Researcher: The target is a MarR family winged helix-turn-helix transcriptional regulator from Pseudomonadota.

Target sequence: MGEFDVLAALRRKGPPYQLSPNQLQSMVLISSGALTNRINRLEEAALVTRSPDPEDRRGVIVTLTDKGLAVIEDAVVHHLAAEAELIETLDAEERAQLAGLLKKLLQAHED

Starting antibody Fv: VH: QVQLQQWGAGLLKPSETLSLTCGVYGESLSGHYWSWVRQPPGKRLEWIGEISSSGTTYYHPSLKSRVTISLDMSKNQFSLNLTSVTAADTAVYFCARFPAYGDKSSGPWGQGTLVTVSS VL: DIQMTQSPSFVSASVGDRVTITCRASQGDFYRLAWYQQKPGKAPKLVIYAVDKLQSGVPSRFSGSGSGTEFTLTISSLQPEDFATYYCQHGSSDISFGQGTKLEIK

The predicted pose of the binder on its target:
Amino acid sequence: MGEFDVLAALRRKGPPYQLSPNQLQSMVLISSGALTNRINRLEEAALVTRSPDPEDRRGVIVTLTDKGLAVIEDAVVHHLAAEAELIETLDAEERAQLAGLLKKLLQAHED
Amino acid sequence: QVQLQQWGAGLLKPSETLSLTCGVYGESLSGHYWSWVRQPPGKRLEWIGEISSSGTTYYHPSLKSRVTISLDMSKNQFSLNLTSVTAADTAVYFCARFPAYGDKSSGPWGQGTLVTVSS
Amino acid sequence: DIQMTQSPSFVSASVGDRVTITCRASQGDFYRLAWYQQKPGKAPKLVIYAVDKLQSGVPSRFSGSGSGTEFTLTISSLQPEDFATYYCQHGSSDISFGQGTKLEIK
């Protein structure tokens, strides 16, 4: 859940998908310690990278990788589709349409 | 396992130059800041300064006019020179590895060298 | 420059006690705070980095937390080896240390 929020915040920022940890903290609803742990795990999984902050020599800029972008876009569609299964009144076609609409909406937030 | 060992003279007279060396074993100097920190008796730790693997130095403003930190890549060592010492420079001096990014772990530290400046 | 102020300066506690030490930064920063343990005659030993990351080899009774300008180190059940002086350190471009908190056996 928390890793999803970090990836989502980076994606929402738009290209080049970069935020500092302090900027990420302002966008996600988790403790500062939990945020750092999640950034570490995402970096280990190659979903984000760290680079030097040009304005702060010991600071970090967190950047979404191509792999990370693909993961967040797929994870949003998958999670919403799984939650939609809890609403048993939708048929298979209606569920597929919902997943497509949610993916379209997710892509619109890139801007 | 990475280790830092430090050496240098520990007893100085006023106006002499403090000179300490820190050897780094088990990794190269790349990718880190190589730092000197001191602790006067009974007082807090004081960061003196550091050097990057590219040779860029950063010094505490209060010491900048007297301090030089140097890097020797061929020996995998870095050093501290502090000129014109006084009794106020009496402290235990430590070398330490600090990460390039402030959210990574630091260490190890050297064993410490007590430097006493006679009155 | 980020100034670090610790409280309390001194704690007297018994083995098994829970102890909390606070560090206040002069400016907010959510991710670059470390805690060190130092015993007399020894170099500082890293306990916590990045606010709440436990250093390898450090017992899980140690934990860190923080938000804004306030950070804490907590020892959930003191052991005899935990009696030492503890320092916070901010890892921004201006490396700075708190004045220390001496933890002594009651």

Modeller: All structures and outcomes here come from computation, with none measured experimentally.

Researcher: Numbering sequentially along the heavy (H:) and light (L:) chains, what does H:E50D do in the first trial?

Modeller: It ranks about the same, so the start remains the working design. In CDR-H2, H:Asp50 keeps the glutamate's salt bridges to target Arg57 and Arg58, although L:Ser93 stops packing against Arg57. Either acid seems able to reach this basic loop.

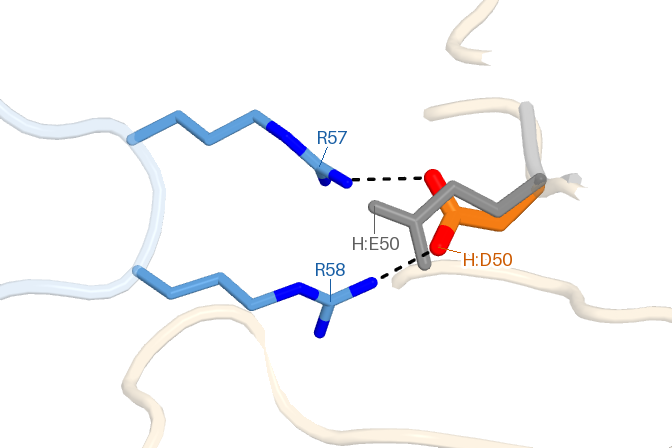
H:E50D near target Arg57 and Arg58, with the old binder overlaid on the new pose, the old side chain gray, the new orange and target residues blue. The close-ups each come from a single predicted structure, whose polar contacts are dashed; the text goes by what most predictions agree on, which may be fewer bonds.

Researcher: What about H:Y101H in CDR-H3?

Modeller: The ranking is essentially unchanged, and the tyrosine stays. H:Tyr101 lies against target Arg50, Ser51, Pro52 and Val60, while histidine retains only Val60. Some of that packing appears dispensable.

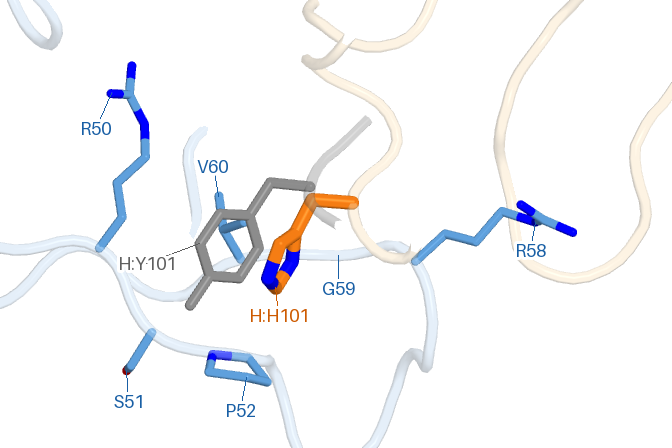
H:Y101H with target Arg50, Ser51, Pro52 and Val60.

Researcher: And H:A100E, L:F30G and L:V51A together?

Modeller: They rank far higher and give the new working design. In CDR-L1, glycine gives up L:Phe30's packing on target Asn22 and Gln25 and its backbone hydrogen bond to Asn22. The other two positions only graze the target, before and after. Elsewhere, L:Gly28 now bonds to Asn22, H:Tyr101 bonds to the target's Arg50 backbone, and L:Arg32 packs against target Gly59. Losing the ring may let the loops settle, but no single mutation can be credited.

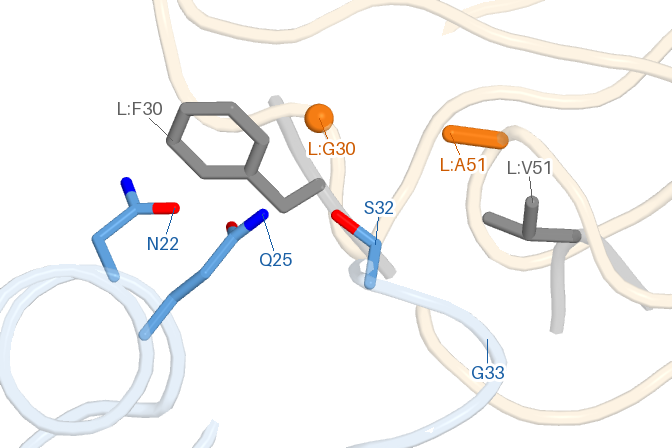
L:F30G and L:V51A with target Asn22, Gln25, Ser32 and Gly33.

Researcher: How does L:A50H in CDR-L2 fare?

Modeller: It ranks far lower and is dropped. L:Ala50 makes a backbone hydrogen bond with target Gly33, whereas histidine packs against target Ser32 and Thr36 and bonds to Thr36. H:Tyr33 gains a bond to the target's Arg57 backbone, but H:Pro99 loses its bond to target Arg58 and H:Tyr101 its hold on target Arg50. The extra bulk probably shifts the whole fit.

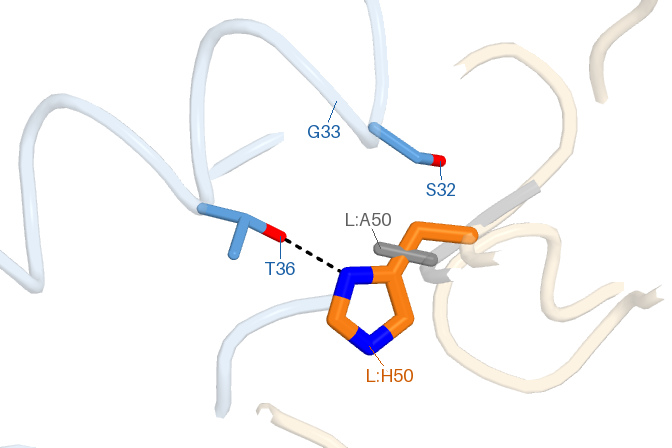
L:A50H with target Ser32, Gly33 and Thr36.

Researcher: What happens with H:F98D in CDR-H3?

Modeller: It is predicted to bind much worse, with no reliable pose. H:Phe98 only brushes target Arg58, so contacts don't explain this. The ring may support the loop's shape in a way a small acid cannot.

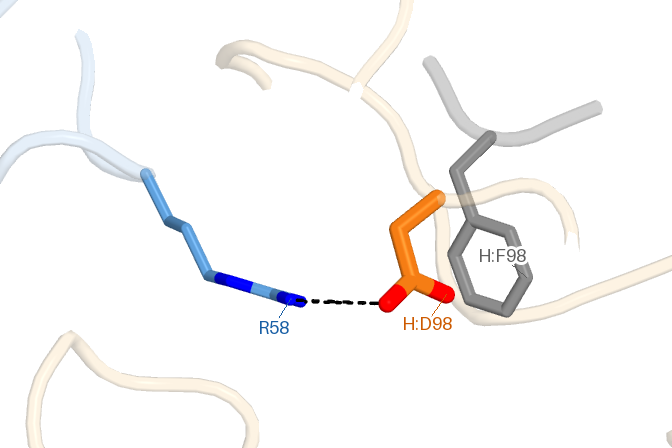
H:F98D near target Arg58.

Researcher: And L:D52N in CDR-L2?

Modeller: That ranks far worse. L:Asp52 hydrogen-bonds to target Ser31 and the backbone of Ser32 and Gly33. Asparagine loses the Ser32 bond, and the contacts newly gained with the triple mutation disappear too. These target residues sit at the start of a helix, where exposed backbone NH groups plausibly favor a carboxylate over a neutral amide.

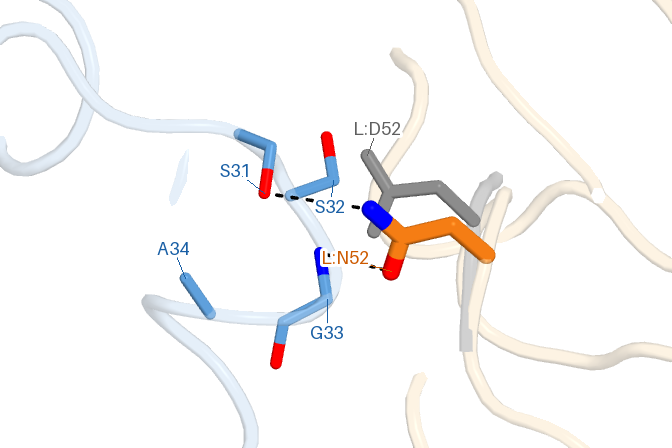
L:D52N with target Ser31, Ser32, Gly33 and Ala34.

Researcher: What if L:D52N comes with H:E100A and L:R32E?

Modeller: The combination also ranks far lower, and no dependable pose emerges. H:Glu100 has little contact to lose, but CDR-L1's L:Arg32 forms a salt bridge with target Asp56, which glutamate would probably repel. Since L:D52N is costly alone, the other mutations' share is unclear.

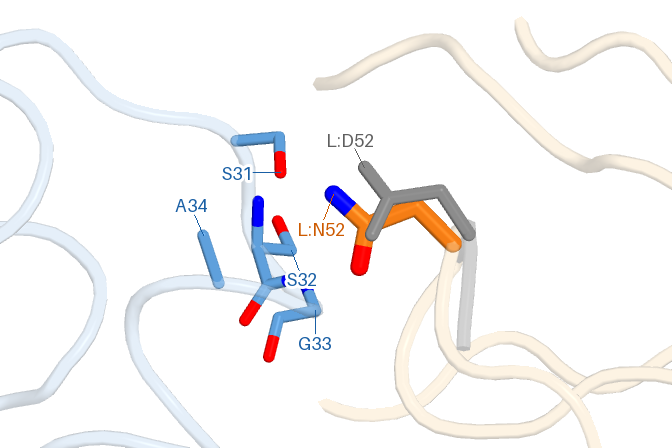
L:D52N with target Ser31 to Ala34, the variant overlaid on the earlier pose.

Researcher: What does H:G102A in CDR-H3 do?

Modeller: It is predicted to boost binding and is carried forward. Glycine's backbone hydrogen bond with target Arg58 gives way to light contact with Arg58 and Val60, and a few light-chain contacts fade. The contacts don't account for the gain, though alanine may stiffen the loop.

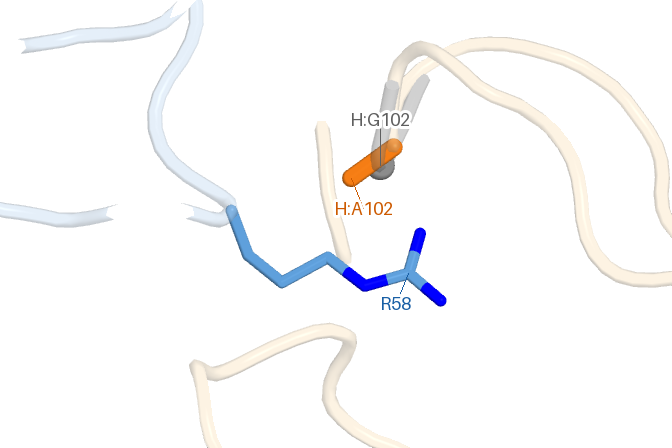
H:G102A beside target Arg58.

Researcher: How about L:Y31N in CDR-L1?

Modeller: It ranks much worse, and its pose is uncertain. L:Tyr31 packs against target Pro21, Asn22 and Val60 and hydrogen-bonds to the Val60 backbone. Asparagine is probably too short and polar to span that partly hydrophobic patch.

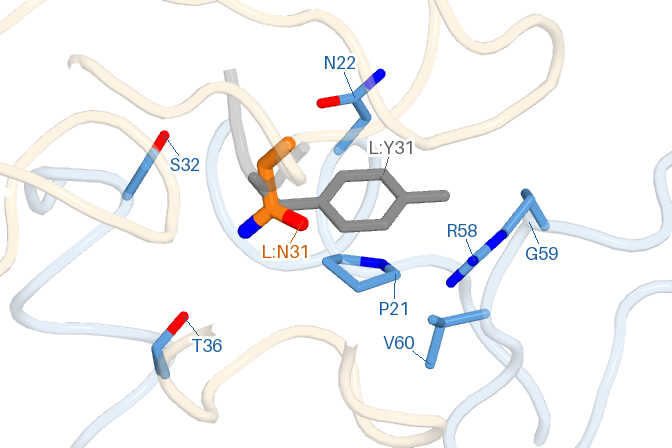
L:Y31N with target Pro21, Asn22 and Val60, the variant overlaid on the earlier pose.

Researcher: And the trio L:R32L, L:A51K and L:S92Q?

Modeller: They are predicted to diminish binding sharply, leaving no trustworthy pose. Leucine cannot replace L:Arg32's salt bridge to target Asp56. L:Ala51 and L:Ser92 just skim target Ser32 and Arg58, respectively, and longer side chains might crowd them. The three effects cannot be separated.

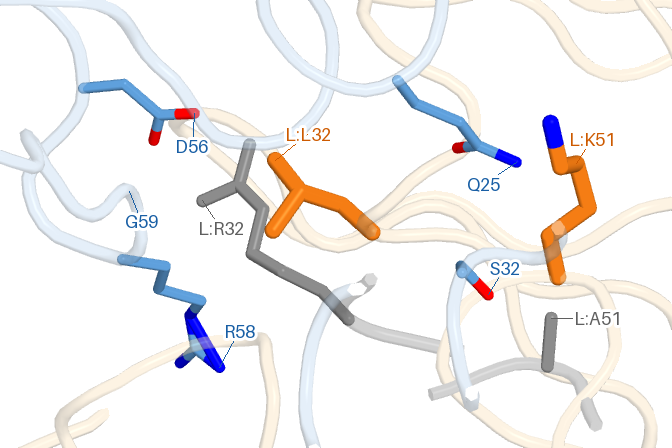
L:R32L and L:A51K with target Ser32 and Asp56.

Researcher: What comes of H:Y101S with L:I95V?

Modeller: The pair ranks lower. Serine loses the tyrosine's packing on target Arg50, Ser51 and Val60 and its bond to the Arg50 backbone. In CDR-L3, L:Val95 packs against target Arg58 more than isoleucine did, but H:Pro99 loses its bond there. As histidine was tolerated earlier, a ring at H:101 may be what matters, although this trial doesn't isolate it.

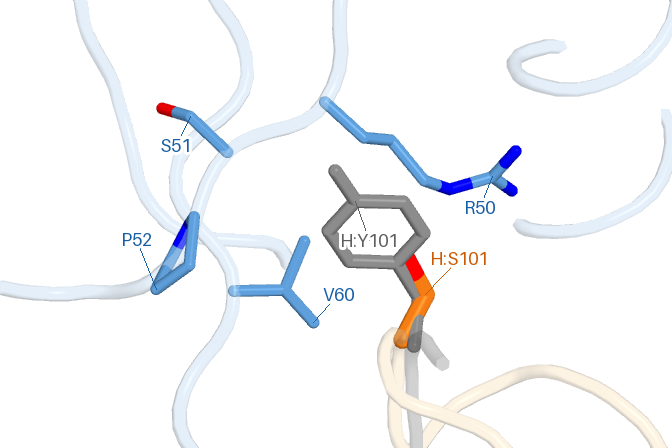
H:Y101S with target Arg50, Ser51, Pro52 and Val60.

Researcher: What about L:Y31R?

Modeller: It ranks far lower, with no convincing pose. Arginine has length but lacks the aromatic ring that rests on target Pro21, Asn22 and Val60. Taken with the asparagine result, this suggests the site needs tyrosine's shape and hydrophobic face.

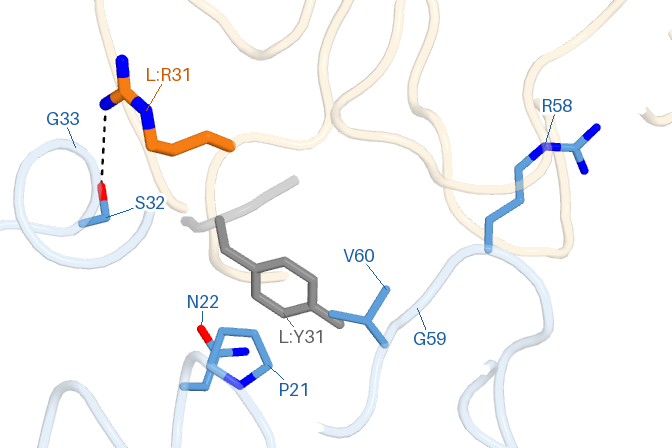
L:Y31R with target Pro21, Asn22 and Val60.

Researcher: And H:D103S in CDR-H3?

Modeller: That is predicted to bind far worse, and the pose becomes unreliable. H:Asp103 forms a salt bridge with Arg50 on a target strand. Neutral serine would leave that arginine without its partner and close to the positive H:Lys104.

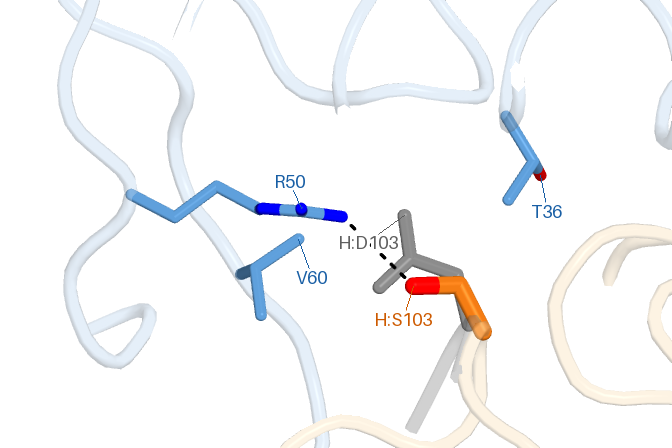
H:D103S with target Thr36, Arg50 and Val60.

Researcher: How do L:G30Q and L:S93Q fare together?

Modeller: They rank better and join the working design. L:Gln30 hydrogen-bonds to target Gln25, where glycine made almost no contact. In CDR-L3, L:Gln93 keeps serine's contacts with target Arg57, adds a bond to its backbone, and bonds and packs with target Asp56. L:Tyr31 and L:Ala50 gain backbone bonds to target Ser32, the latter losing its bond to Gly33. Long, neutral amides seem suited to these polar surfaces, though either could be driving the gain.

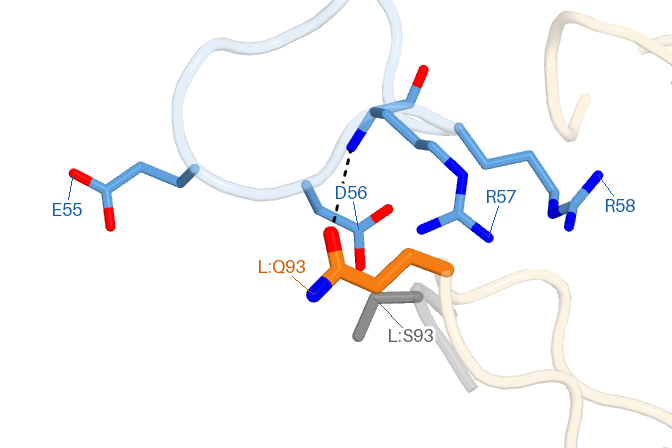
L:S93Q with target Glu55, Asp56, Arg57 and Arg58.

Researcher: What about H:Y33Q, H:Y101E and H:K104T?

Modeller: That set ranks much lower and cannot be placed with confidence. It removes CDR-H1's H:Tyr33 from target Arg58 and H:Tyr101 from the target's Arg50 strand. It also removes H:Lys104, which, despite lying near the like-charged Arg50, hydrogen-bonds to target Asn40 and forms a salt bridge with Glu43. Any of these losses could contribute.

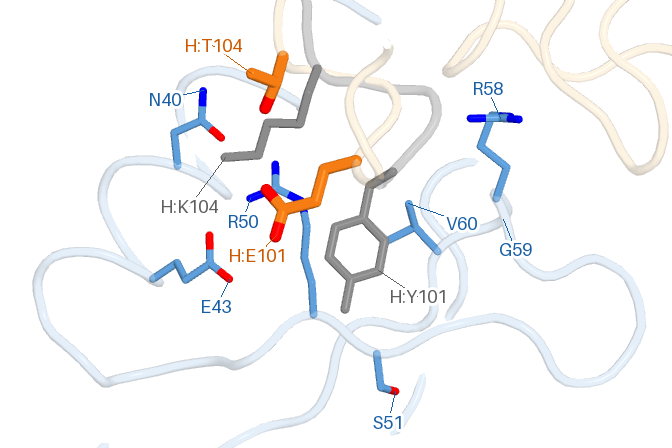
H:Y101E and H:K104T with target Asn40, Glu43, Arg50 and Val60, the variant overlaid on the earlier pose.

Researcher: And L:D29L in CDR-L1?

Modeller: It is predicted to diminish binding greatly, with no settled pose. L:Asp29 hydrogen-bonds to target Asn22. Leucine's side chain cannot do that and probably suits this polar spot poorly.

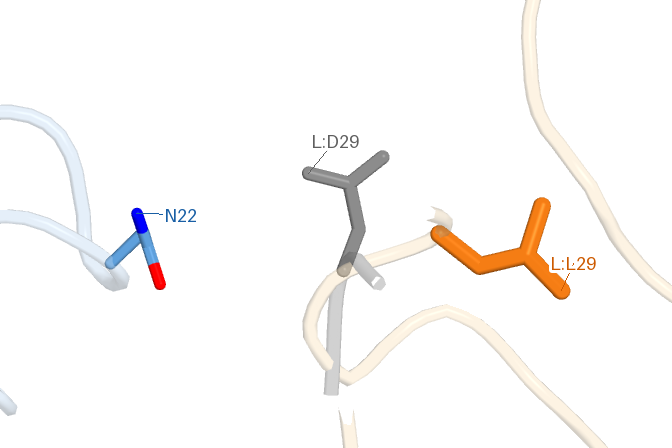
L:D29L near target Asn22.

Researcher: What does L:G28L do next door?

Modeller: It ranks worse and is not kept. Glycine grazes target Asn22, while leucine makes no consistent contact. L:Ala50 regains its bond to target Gly33, but L:Arg32 stops packing on target Asp56 and L:Gln93 loses one bond to target Arg57. The loop may depend on glycine's backbone freedom.

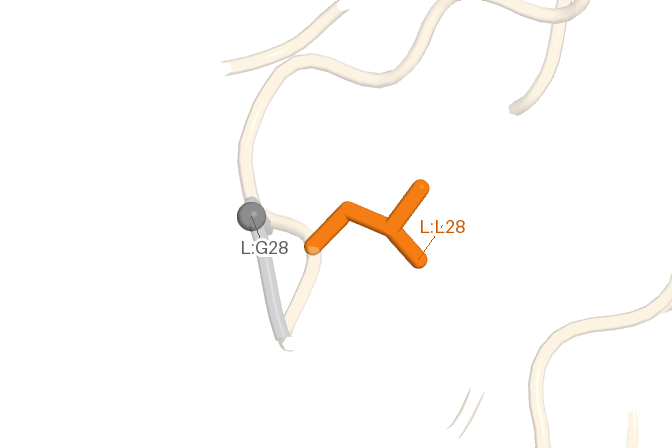
L:G28L, with no target residue close enough to be drawn.

Researcher: Which design is best overall?

Modeller: The one carrying H:A100E, H:G102A, L:F30Q, L:V51A and L:S93Q ranks far higher than the start. Its interface is predicted with confidence, and in it H:Ala102 does make the backbone bond with target Arg58.

Final design: VH: QVQLQQWGAGLLKPSETLSLTCGVYGESLSGHYWSWVRQPPGKRLEWIGEISSSGTTYYHPSLKSRVTISLDMSKNQFSLNLTSVTAADTAVYFCARFPEYADKSSGPWGQGTLVTVSS VL: DIQMTQSPSFVSASVGDRVTITCRASQGDQYRLAWYQQKPGKAPKLVIYAADKLQSGVPSRFSGSGSGTEFTLTISSLQPEDFATYYCQHGSQDISFGQGTKLEIK

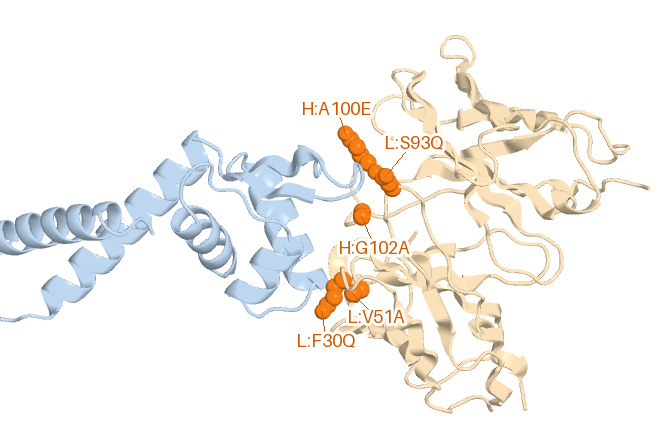
The final complex, with the target pale blue, the binder pale orange and side chains that differ from the start shown as orange spheres.

Researcher: What does this target want from a binder?

Modeller: The predictions favor matched charges around the target's strands and the loop between them: H:Asp103 for Arg50, either acid at H:50 for Arg57 and Arg58, and probably L:Arg32 for Asp56. H:Tyr33 and H:Tyr58 pack against that loop's arginines, and tyrosine or histidine at H:101 lies against Val60.

Along the target's helices, they favor L:Tyr31 over Pro21 and Asn22, L:Asp29 bonding to Asn22, and L:Asp52 at Ser31 to Gly33, while H:Lys104 meets Glu43. Glutamines at L:30 and L:93 are favored as a pair, as is alanine at H:102 on its own.

They argue against neutralizing H:Asp103, L:Asp29 or L:Asp52, replacing the ring of L:Tyr31 or H:Phe98 with a non-aromatic polar side chain, and adding bulk at L:Ala50 or L:Gly28.